Substitutions in a nanobody designed against a Streptomyces HxlR family regulator

The target is an HxlR family transcriptional regulator from an unclassified Streptomyces, possibly represented here by a single domain. The binder is a nanobody (VHH) of 125 residues, numbered sequentially along the chain rather than by an antibody scheme.

Target sequence: MTRARAQDTNVCGVSAAIVVIEGKWKTTLLWLLEAGPHRPGELRRKVPEISEKVLTQALREMEEDGLVHREVYDVLPPKTVYSLSAFGRELAEALGPLSDWGHRRLDLLTAAPTAVS

Starting nanobody sequence: QVQLVESGGGSVQAGGSLRLSCAASGNVSSLKGMGWFRQGPGKEREGVASIRLSGGATYYTDSVKGRFTISQDNAKNTIYLQMNSLKPEDTAMYFCAGVELSLWSPFDPELFAYWGRGTQVTVSS

Here is the predicted structure of the unmutated complex.
């Protein structure tokens, strides 16, 4: 039986998008995966603060949300590679201008305290 | 493939101005951003200014803010760097670069896939 949520009829598109990038690491992982496919170990090397458990959970959630593909190669030991899906690439494109807006906000926050009214 | 060709370099006295141009050709629709990097004698390559081609958001390294302006002419697939109040420390080879990534660090040269051959800017005191 499908989950029906009557209150979801008022969810705006921004709120729906924010849900899939919530958490500390998913925007960073999108950034890394836009540049190309990665093994989990490569992601951890580039983001040493993220634990293996947290990384695995974030990638699983991103896969469930259709943002990444996971391929497992039948070799010894097994090799897993993550890549950005086409839907994930669309999200990355949408986030570019938001990132630009965010950089402008950071510039304003480093200016004099009364620079933004 | 994208080809980037810079022009407008030269020699100028301190306090002077130069305008660099970079024309992009080939598969230009793949580019999300373009920018200028520079490399001085004995120094590492550093970012100078970058622009997101859609919407025109601009970024500048601190040492050039207020003096340099990056702009674009989308009809000509060209970006410009207007360099005013030039200082001897601005002397460098200036490179145009292009990026295909939407989530980019505007000054990380590893993210830029395309590079021009460079144009020399020399500022004498």
């Amino acid at each position: 039986m499908t989950r029906a949520r009557a209150q979801d009829t008022n969810v705006c598109g921004v709120s729906a998008a924010i849900v899939v990038i919530e958490g500390k690491w998913k925007t960073t992982l999108l950034w890394l995966l836009e540049a190309g496919p990665h093994r989990p170990g490569e992601l951890r090397r580039k983001v040493p603060e993220i634990s293996e458990k947290v990384l695995t959970q974030a990638l699983r959630e991103m896969e469930e949300d259709g943002l990444v593909h996971r391929e497992v190669y039948d070799v010894l030991p097994p090799k897993t590679v993550y890549s950005l899906s086409a839907f994930g690439r669309e999200l990355a494109e949408a986030l570019g201008p938001l990132s630009d807006w965010g950089h402008r906000r950071l510039d304003l926050l480093t200016a004099a305290p009364t620079a933004v009214s | 493939q994208v080809q980037l060709v810079e022009s407008g370099g030269g020699s100028v006295q301190a306090g002077g101005s130069l305008r660099l141009s970079c024309a992009a050709s080939g598969n230009v629709s793949s580019l999300k951003g373009m920018g200028w990097f520079r490399q001085g004698p004995g120094k590492e390559r550093e970012g100078v200014a970058s622009i997101r081609l859609s919407g025109g958001a601009t970024y500048y390294t601190d040492s050039v803010k207020g003096r340099f302006t990056i702009s674009q002419d989308n009809a000509k697939n060209t970006i410009y760097l207007q360099m005013n109040s030039l200082k001897p420390e601005d002397t460098a080879m200036y490179f145009c670069a292009g990026v295909e990534l939407s989530l980019w660090s505007p000054f990380d040269p590893e993210l830029f896939a395309y590079w021009g051959r460079g144009t020399q800017v020399t500022v004498s005191s």

The site on the target is helical and spans two stretches, Thr27 to Ala35 and Ala92 to Asp107. It combines nonpolar side chains (Leu30, Trp31, Ala92, Leu95) with acidic ones (Glu34, Glu93, Asp100). The starting nanobody meets it with Lys32 of CDR1, Arg52, Ala57 and Tyr59 of CDR2, and Leu101, Ser102, Leu103 and Leu111 of CDR3. All structures and binding effects described here are computed, and none has been tested by experiment. Each trial is compared with the parent sequence, meaning the best design up to that point. Substitutions always refer to the nanobody.

1. The substitution p.Leu101Tyr in CDR3 gives a poorer predicted binder. Tyrosine lies against target Glu34 and Ala35 just as leucine does, so the larger ring finds no new partner. The contacts do not explain the decline.

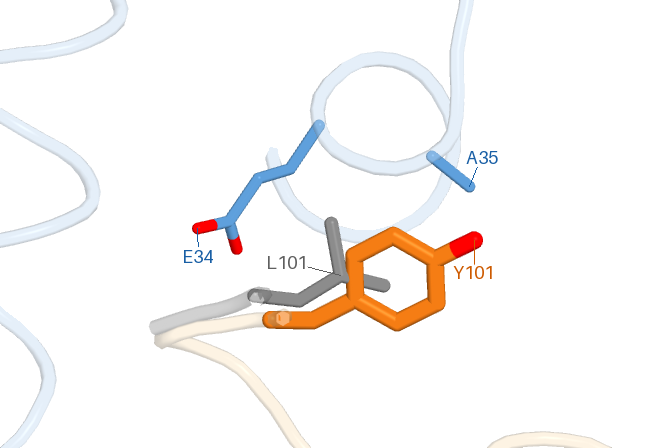
The p.Leu101Tyr substitution beside target Glu34 and Ala35, with the old side chain in gray, the new one in orange and target residues in blue. These views use one predicted model apiece and draw its polar contacts as dashes; a bond that most other predictions lack is treated as absent in the text.

2. With p.Tyr59Leu in CDR2, predicted affinity is essentially unchanged, and the parent sequence stays. Tyrosine packs against and hydrogen bonds to target Asp100 and His103, whereas leucine keeps only the His103 packing. The salt bridge from nanobody Lys32 to target Glu93 also disappears, which suggests that these polar contacts are dispensable here.

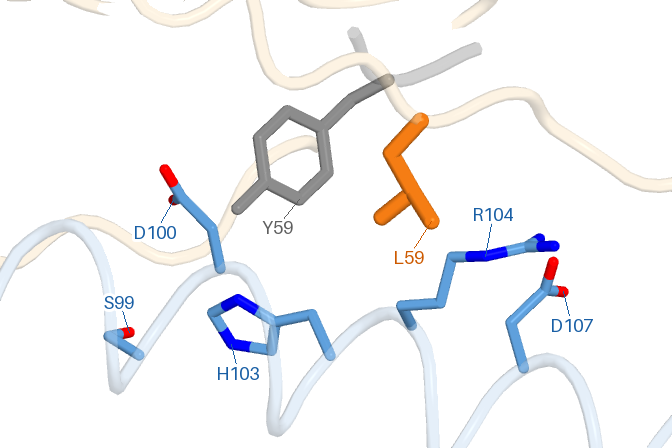
The p.Tyr59Leu substitution near target Asp100, His103 and Arg104.

3. The combination p.Tyr59Lys/p.Leu101Trp/p.Leu103Tyr is expected to leave affinity about the same and is not retained. Lys59 exchanges the tyrosine contacts for a salt bridge to target Asp107, and Trp101 touches target Trp31 in place of Glu34. Leu103 rests on target Leu30, Trp31, Ala92 and Leu95; its replacement gives up Leu30 and a main-chain bond to Glu34, but reaches Ser99 and hydrogen bonds to the Thr27 backbone. Gains and losses may cancel.

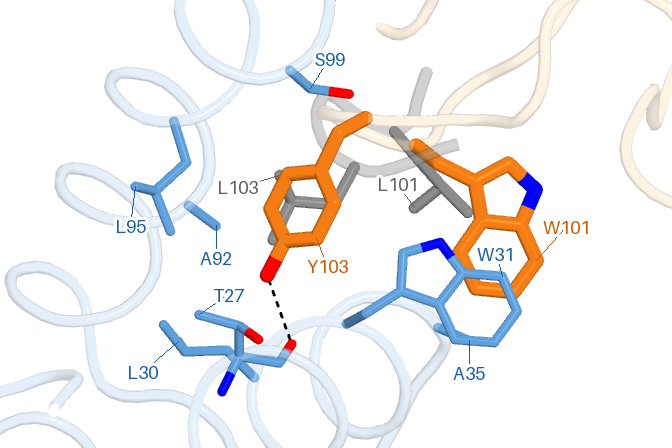
The p.Leu101Trp and p.Leu103Tyr substitutions with target Thr27, Trp31, Ala35, Ala92 and Leu95.

4. The variant p.Lys32Tyr/p.Leu101Glu/p.Leu103Tyr is a far poorer predicted binder. It cannot be placed reliably on the target, so its contacts are unknown. Removing the lysine that pairs with target Glu93 and putting a carboxylate near target Glu34 are both plausible costs, but neither is isolated.

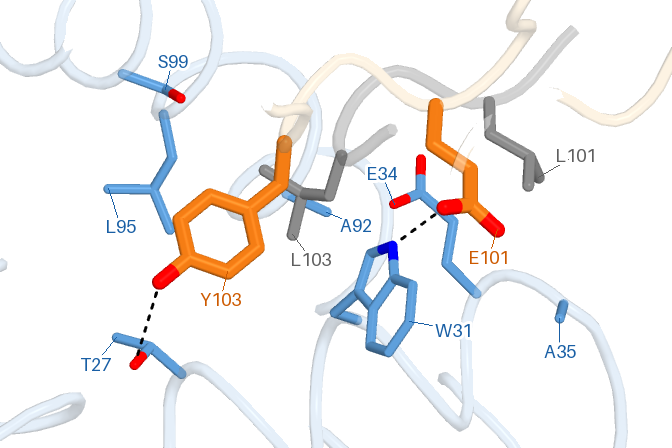
The p.Leu101Glu and p.Leu103Tyr substitutions near target Trp31, Glu34 and Leu95.

5. On its own, p.Leu103Asn is expected to reduce affinity sharply, and no dependable binding orientation emerges. Asparagine is close to leucine in size but polar. It is probably ill suited to the nonpolar pocket formed by target Leu30, Trp31, Ala92 and Leu95.

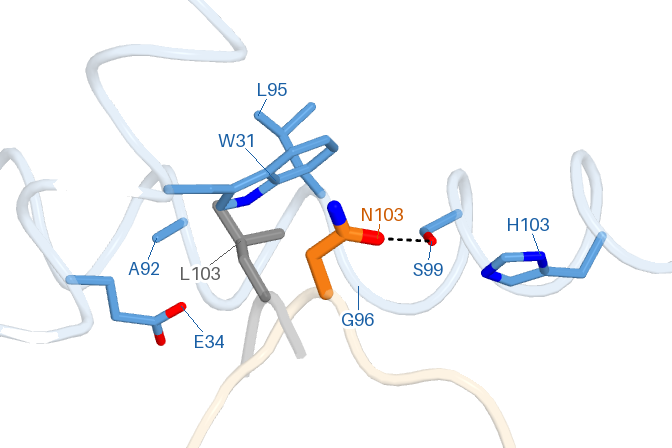
The p.Leu103Asn substitution among target Trp31, Ala92 and Leu95.

6. The pair p.Ala57Thr/p.Leu111Gln yields a better predicted binder and becomes the parent sequence. In CDR2, threonine lies against target Asp100 as alanine does, while in CDR3 glutamine only grazes target Trp31, on which leucine packs. Polar side chains may suit these positions, but the contacts show no clear gain, and the credit cannot be divided.

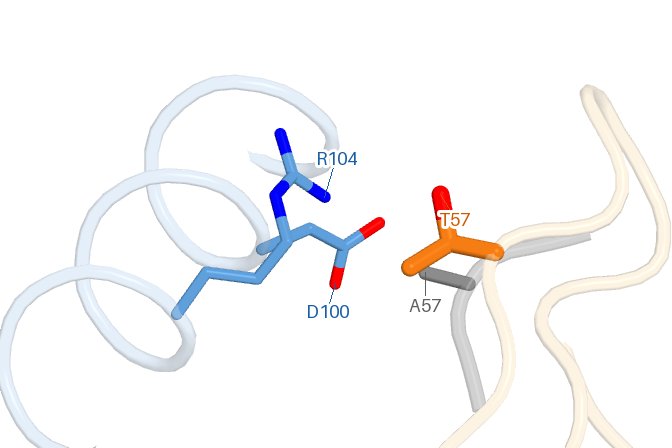
The p.Ala57Thr substitution beside target Asp100 and Arg104.

7. Introduced alone, p.Leu103Tyr is expected to enhance affinity and is carried forward. The ring keeps the packing on target Trp31, Ala92 and Leu95, exchanges Leu30 for Ser99, and offers its hydroxyl to the Thr27 backbone. The main-chain bond to target Trp31 persists, although that to Glu34 is lost. Nearby, nanobody Leu101 and Gln111 settle against target Trp31, and Ser102 against Ala92. Tyrosine thus appears to fill the pocket, meet a polar partner and seat the surrounding loop more closely.

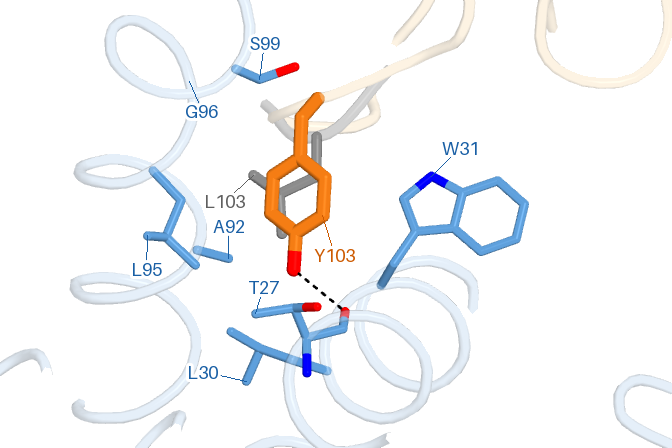
The p.Leu103Tyr substitution with target Thr27, Leu30, Trp31, Ala92, Leu95 and Ser99.

8. A large reduction in affinity is expected from p.Ser102Phe/p.Tyr103Leu/p.Gln111Asp. Phe102 adds packing on target Glu34 but cannot make the side-chain hydrogen bond that serine forms with it. Leu103 forfeits the bond to target Thr27, and Asp111 scarcely reaches Trp31. Nanobody Lys32, Leu101 and Trp104 also lose contacts, suggesting a general loosening of the interface.

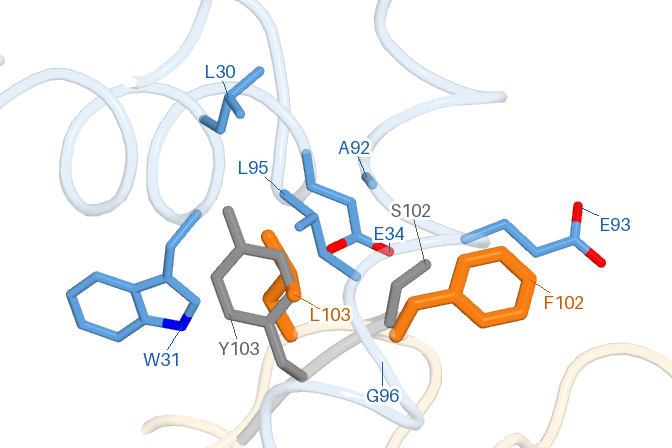
The p.Ser102Phe and p.Tyr103Leu substitutions near target Trp31, Glu34, Ala92 and Glu93.

9. The double substitution p.Glu100Arg/p.Gln111Tyr makes a much poorer predicted binder. Nanobody position 100 in CDR3 is marginal in both forms, brushing target Glu34 as glutamate and Ala35 as arginine, so the charge reversal brings no salt bridge. Tyr111 lacks the contact that glutamine has with target Trp31. These small differences hardly account for so large an effect; altered loop shape is one possibility.

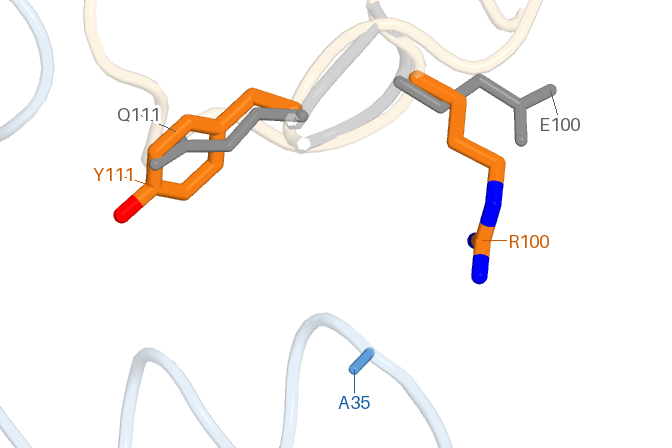
The p.Glu100Arg and p.Gln111Tyr substitutions with target Ala35, the old binder being superposed on the new pose.

10. Together, p.Thr57Ala/p.Tyr103Leu/p.Trp104Phe are expected to reduce affinity. Ala57 still meets target Asp100, but Leu103 loses target Thr27 and Ser99. In CDR3, Phe104 only skims target His103, to which the main chain of Trp104 is hydrogen bonded. Nanobody Ser102 and Gln111 lose packing too, so the decline is consistent with undoing the gains of trial 7, although the other substitutions may contribute.

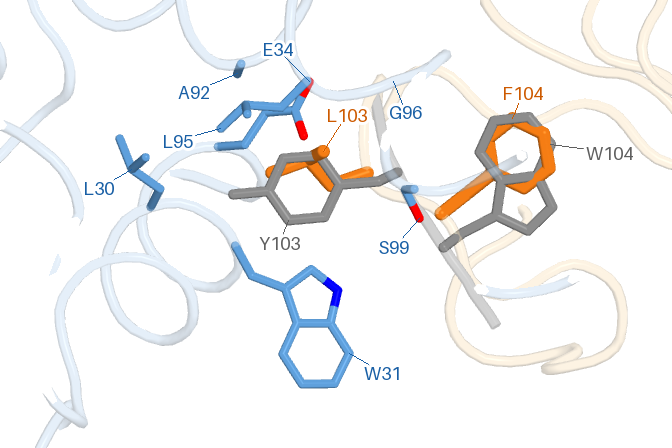
The p.Tyr103Leu and p.Trp104Phe substitutions near target Trp31, Ala92, Leu95 and Ser99.

11. For p.Glu110Asp in CDR3, predicted affinity is comparable to that of the parent sequence, which is kept. Neither residue makes a persistent contact with the target, and the shorter side chain preserves the charge.

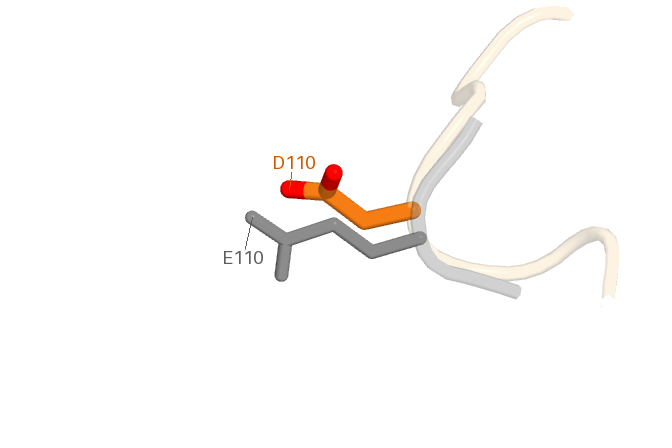
The p.Glu110Asp substitution, with no target residue near enough to be drawn.

12. The variant carrying p.Tyr103Gln/p.Gln111Leu is a far poorer predicted binder. Gln103 still touches target Trp31, Leu95 and Ser99, but loses Ala92 and the bond to Thr27, while Leu111 maintains the packing on Trp31. A new bond from nanobody Tyr59 to the backbone of target Asp100 does not compensate. A polar amide in the pocket is the likelier cause, by analogy with trial 5.

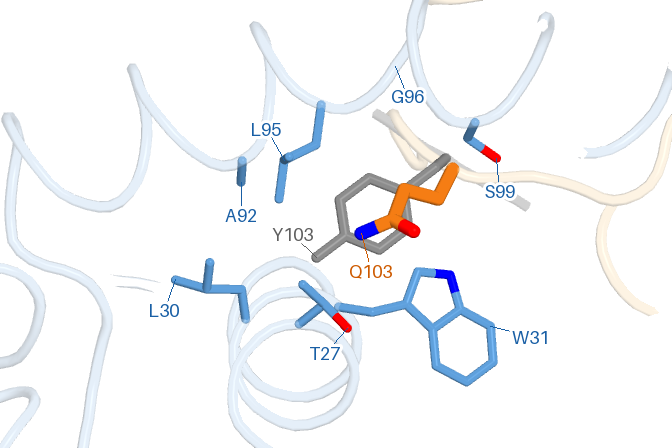
The p.Tyr103Gln substitution with target Thr27, Trp31, Ala92, Leu95 and Ser99.

13. The pairing p.Tyr59Lys/p.Tyr103Glu is expected to reduce affinity greatly, and the model finds no convincing complex. It removes the tyrosine lying on target Asp100 and His103 as well as the one in the pocket. Because Lys59 is accommodated in trial 3, suspicion falls on Glu103, whose charge would be costly to bury beside target Trp31 and Leu95.

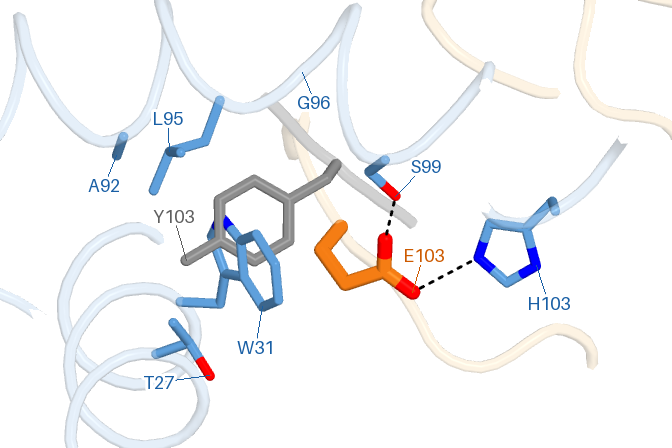
The p.Tyr103Glu substitution among target Thr27, Trp31, Ala92 and Leu95.

14. With p.Arg52Tyr/p.Leu101Gly/p.Tyr103Leu, the nanobody is a much poorer predicted binder and its placement is uncertain. In the parent sequence, Arg52 forms a salt bridge with target Asp100 and hydrogen bonds to the Gly96 backbone, while Leu101 covers target Trp31, Glu34 and Ala35. Tyrosine lacks the charge and glycine has no side chain, so with the pocket tyrosine also gone, several supports are probably weakened at once.

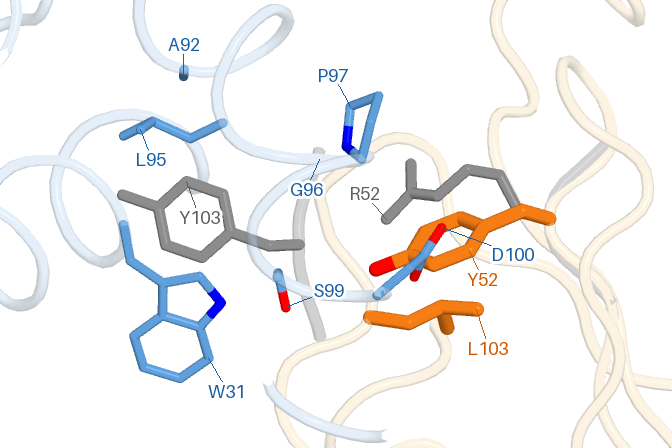
The p.Arg52Tyr and p.Tyr103Leu substitutions near target Trp31, Gly96 and Asp100, with the variant superposed on the earlier design's pose.

15. The exchange p.Leu101Ile is expected to reduce affinity. Isoleucine retains target Trp31 and Ala35 but no longer reaches Glu34. Since the two residues are isomers, shape is the likely reason: branching next to the main chain may fit this surface less well.

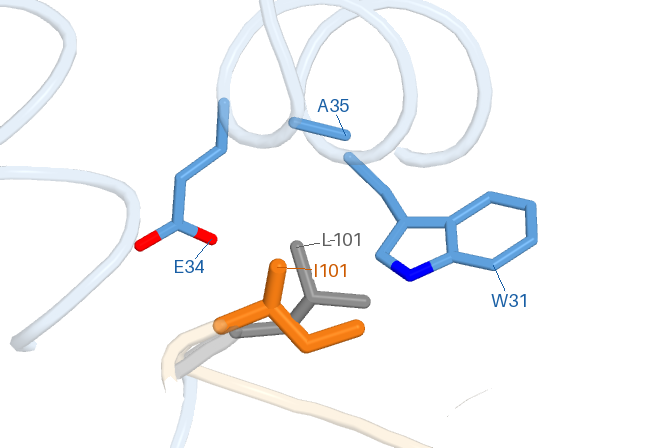
The p.Leu101Ile substitution against target Trp31, Glu34 and Ala35.

16. A far poorer predicted binder results from p.Arg52Leu/p.Tyr59Val/p.Tyr103Lys, for which no trustworthy pose is obtained. Leucine and valine cannot reproduce the polar bonds of Arg52 and Tyr59 to target Asp100, and lysine would bring a charge into the nonpolar pocket. Any of these could contribute.

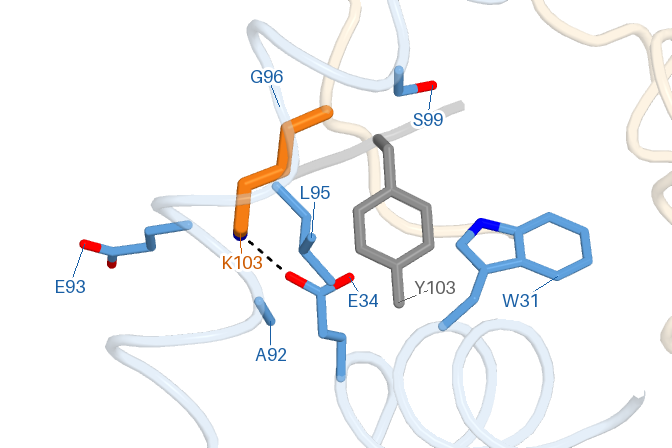
The p.Tyr103Lys substitution near target Trp31, Ala92 and Leu95.

17. The set p.Gly55Thr/p.Tyr59Leu/p.Leu101Met is expected to enhance affinity and forms the new parent sequence. Thr55 in CDR2 lightly touches target Asp100, where glycine has no lasting contact. Leu59 gives up Asp100 but packs on target His103 and Arg104, and the flexible Met101 keeps all of leucine's partners. Nanobody Lys65 in the framework gains a salt bridge to target Asp107, and Tyr103 a further bond to the target Trp31 backbone, while Lys32 loses its packing on Glu93. The benefit cannot be assigned to one substitution, and p.Tyr59Leu alone makes little difference in trial 2.

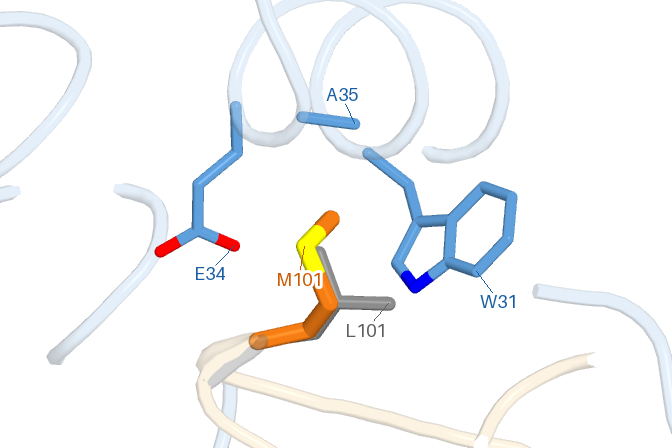
The p.Leu101Met substitution against target Trp31, Glu34 and Ala35.

18. In this background, the reversion p.Tyr103Leu produces a poorer predicted binder. Leucine keeps target Trp31, Ala92 and Leu95 and regains the main-chain bond to Glu34, but loses Ser99 and the hydroxyl bonds to the Thr27 and Trp31 backbone. Nanobody Met101 and Ser102 also lose packing. New contacts from nanobody Arg52 to target Pro97 and from Gln111 to target Trp31 appear insufficient to offset this.

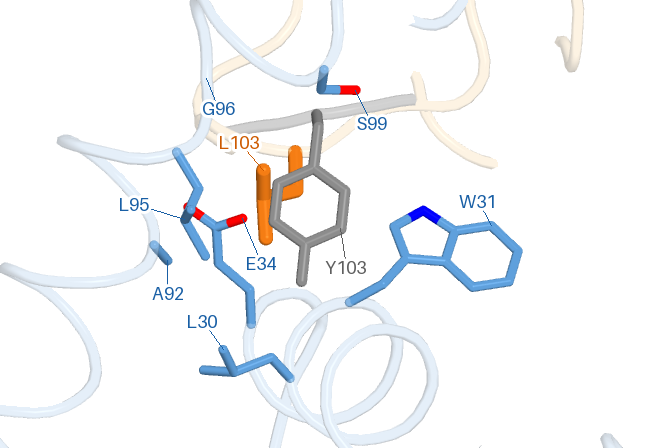
The p.Tyr103Leu substitution with target Leu30, Trp31, Ala92, Leu95 and Ser99.

The best design is that of trial 17, which differs from the start by p.Gly55Thr/p.Ala57Thr/p.Tyr59Leu/p.Leu101Met/p.Leu103Tyr/p.Leu111Gln. It is a far better predicted binder than the starting nanobody, and its interface is modelled with confidence.

Final nanobody sequence: QVQLVESGGGSVQAGGSLRLSCAASGNVSSLKGMGWFRQGPGKEREGVASIRLSTGTTLYTDSVKGRFTISQDNAKNTIYLQMNSLKPEDTAMYFCAGVEMSYWSPFDPEQFAYWGRGTQVTVSS

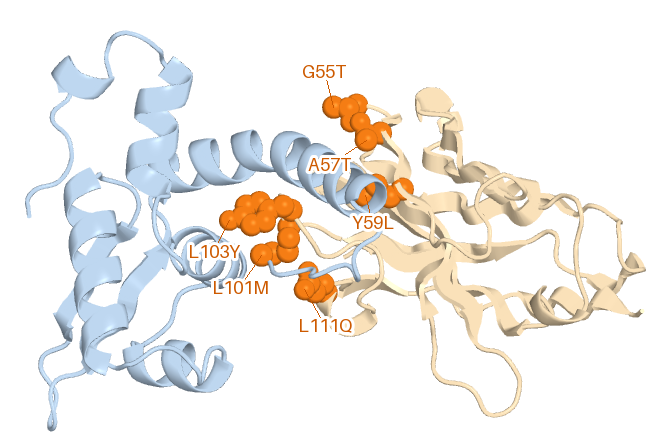
The whole final complex, with the target in pale blue, the binder in pale orange and side chains that differ from the start as orange spheres.

Above all, the predictions favor tyrosine at nanobody position 103, with its ring on target Trp31, Ala92 and Leu95 and its hydroxyl reaching the backbone at Thr27. Leucine is the weaker option, and every variant with asparagine, glutamine, glutamate or lysine there is a far poorer predicted binder. Alongside it, they favor leucine or methionine at 101 over tyrosine or isoleucine, and keeping Ser102 for its hydrogen bonds to target Glu34.

Around this core, the favored design answers the target's acidic residues with basic ones: Lys32 meets Glu93, Arg52 meets Asp100 and Lys65 meets Asp107, although none is tested by a single substitution. Position 59 accepts tyrosine or leucine against target His103, while threonine at 55 and 57 and glutamine at 111 are supported only in combination. The predictions argue most strongly against placing a charge or an amide in the pocket beside target Trp31, and they counsel caution in replacing Arg52 or adding bulk at nanobody positions 102 and 111.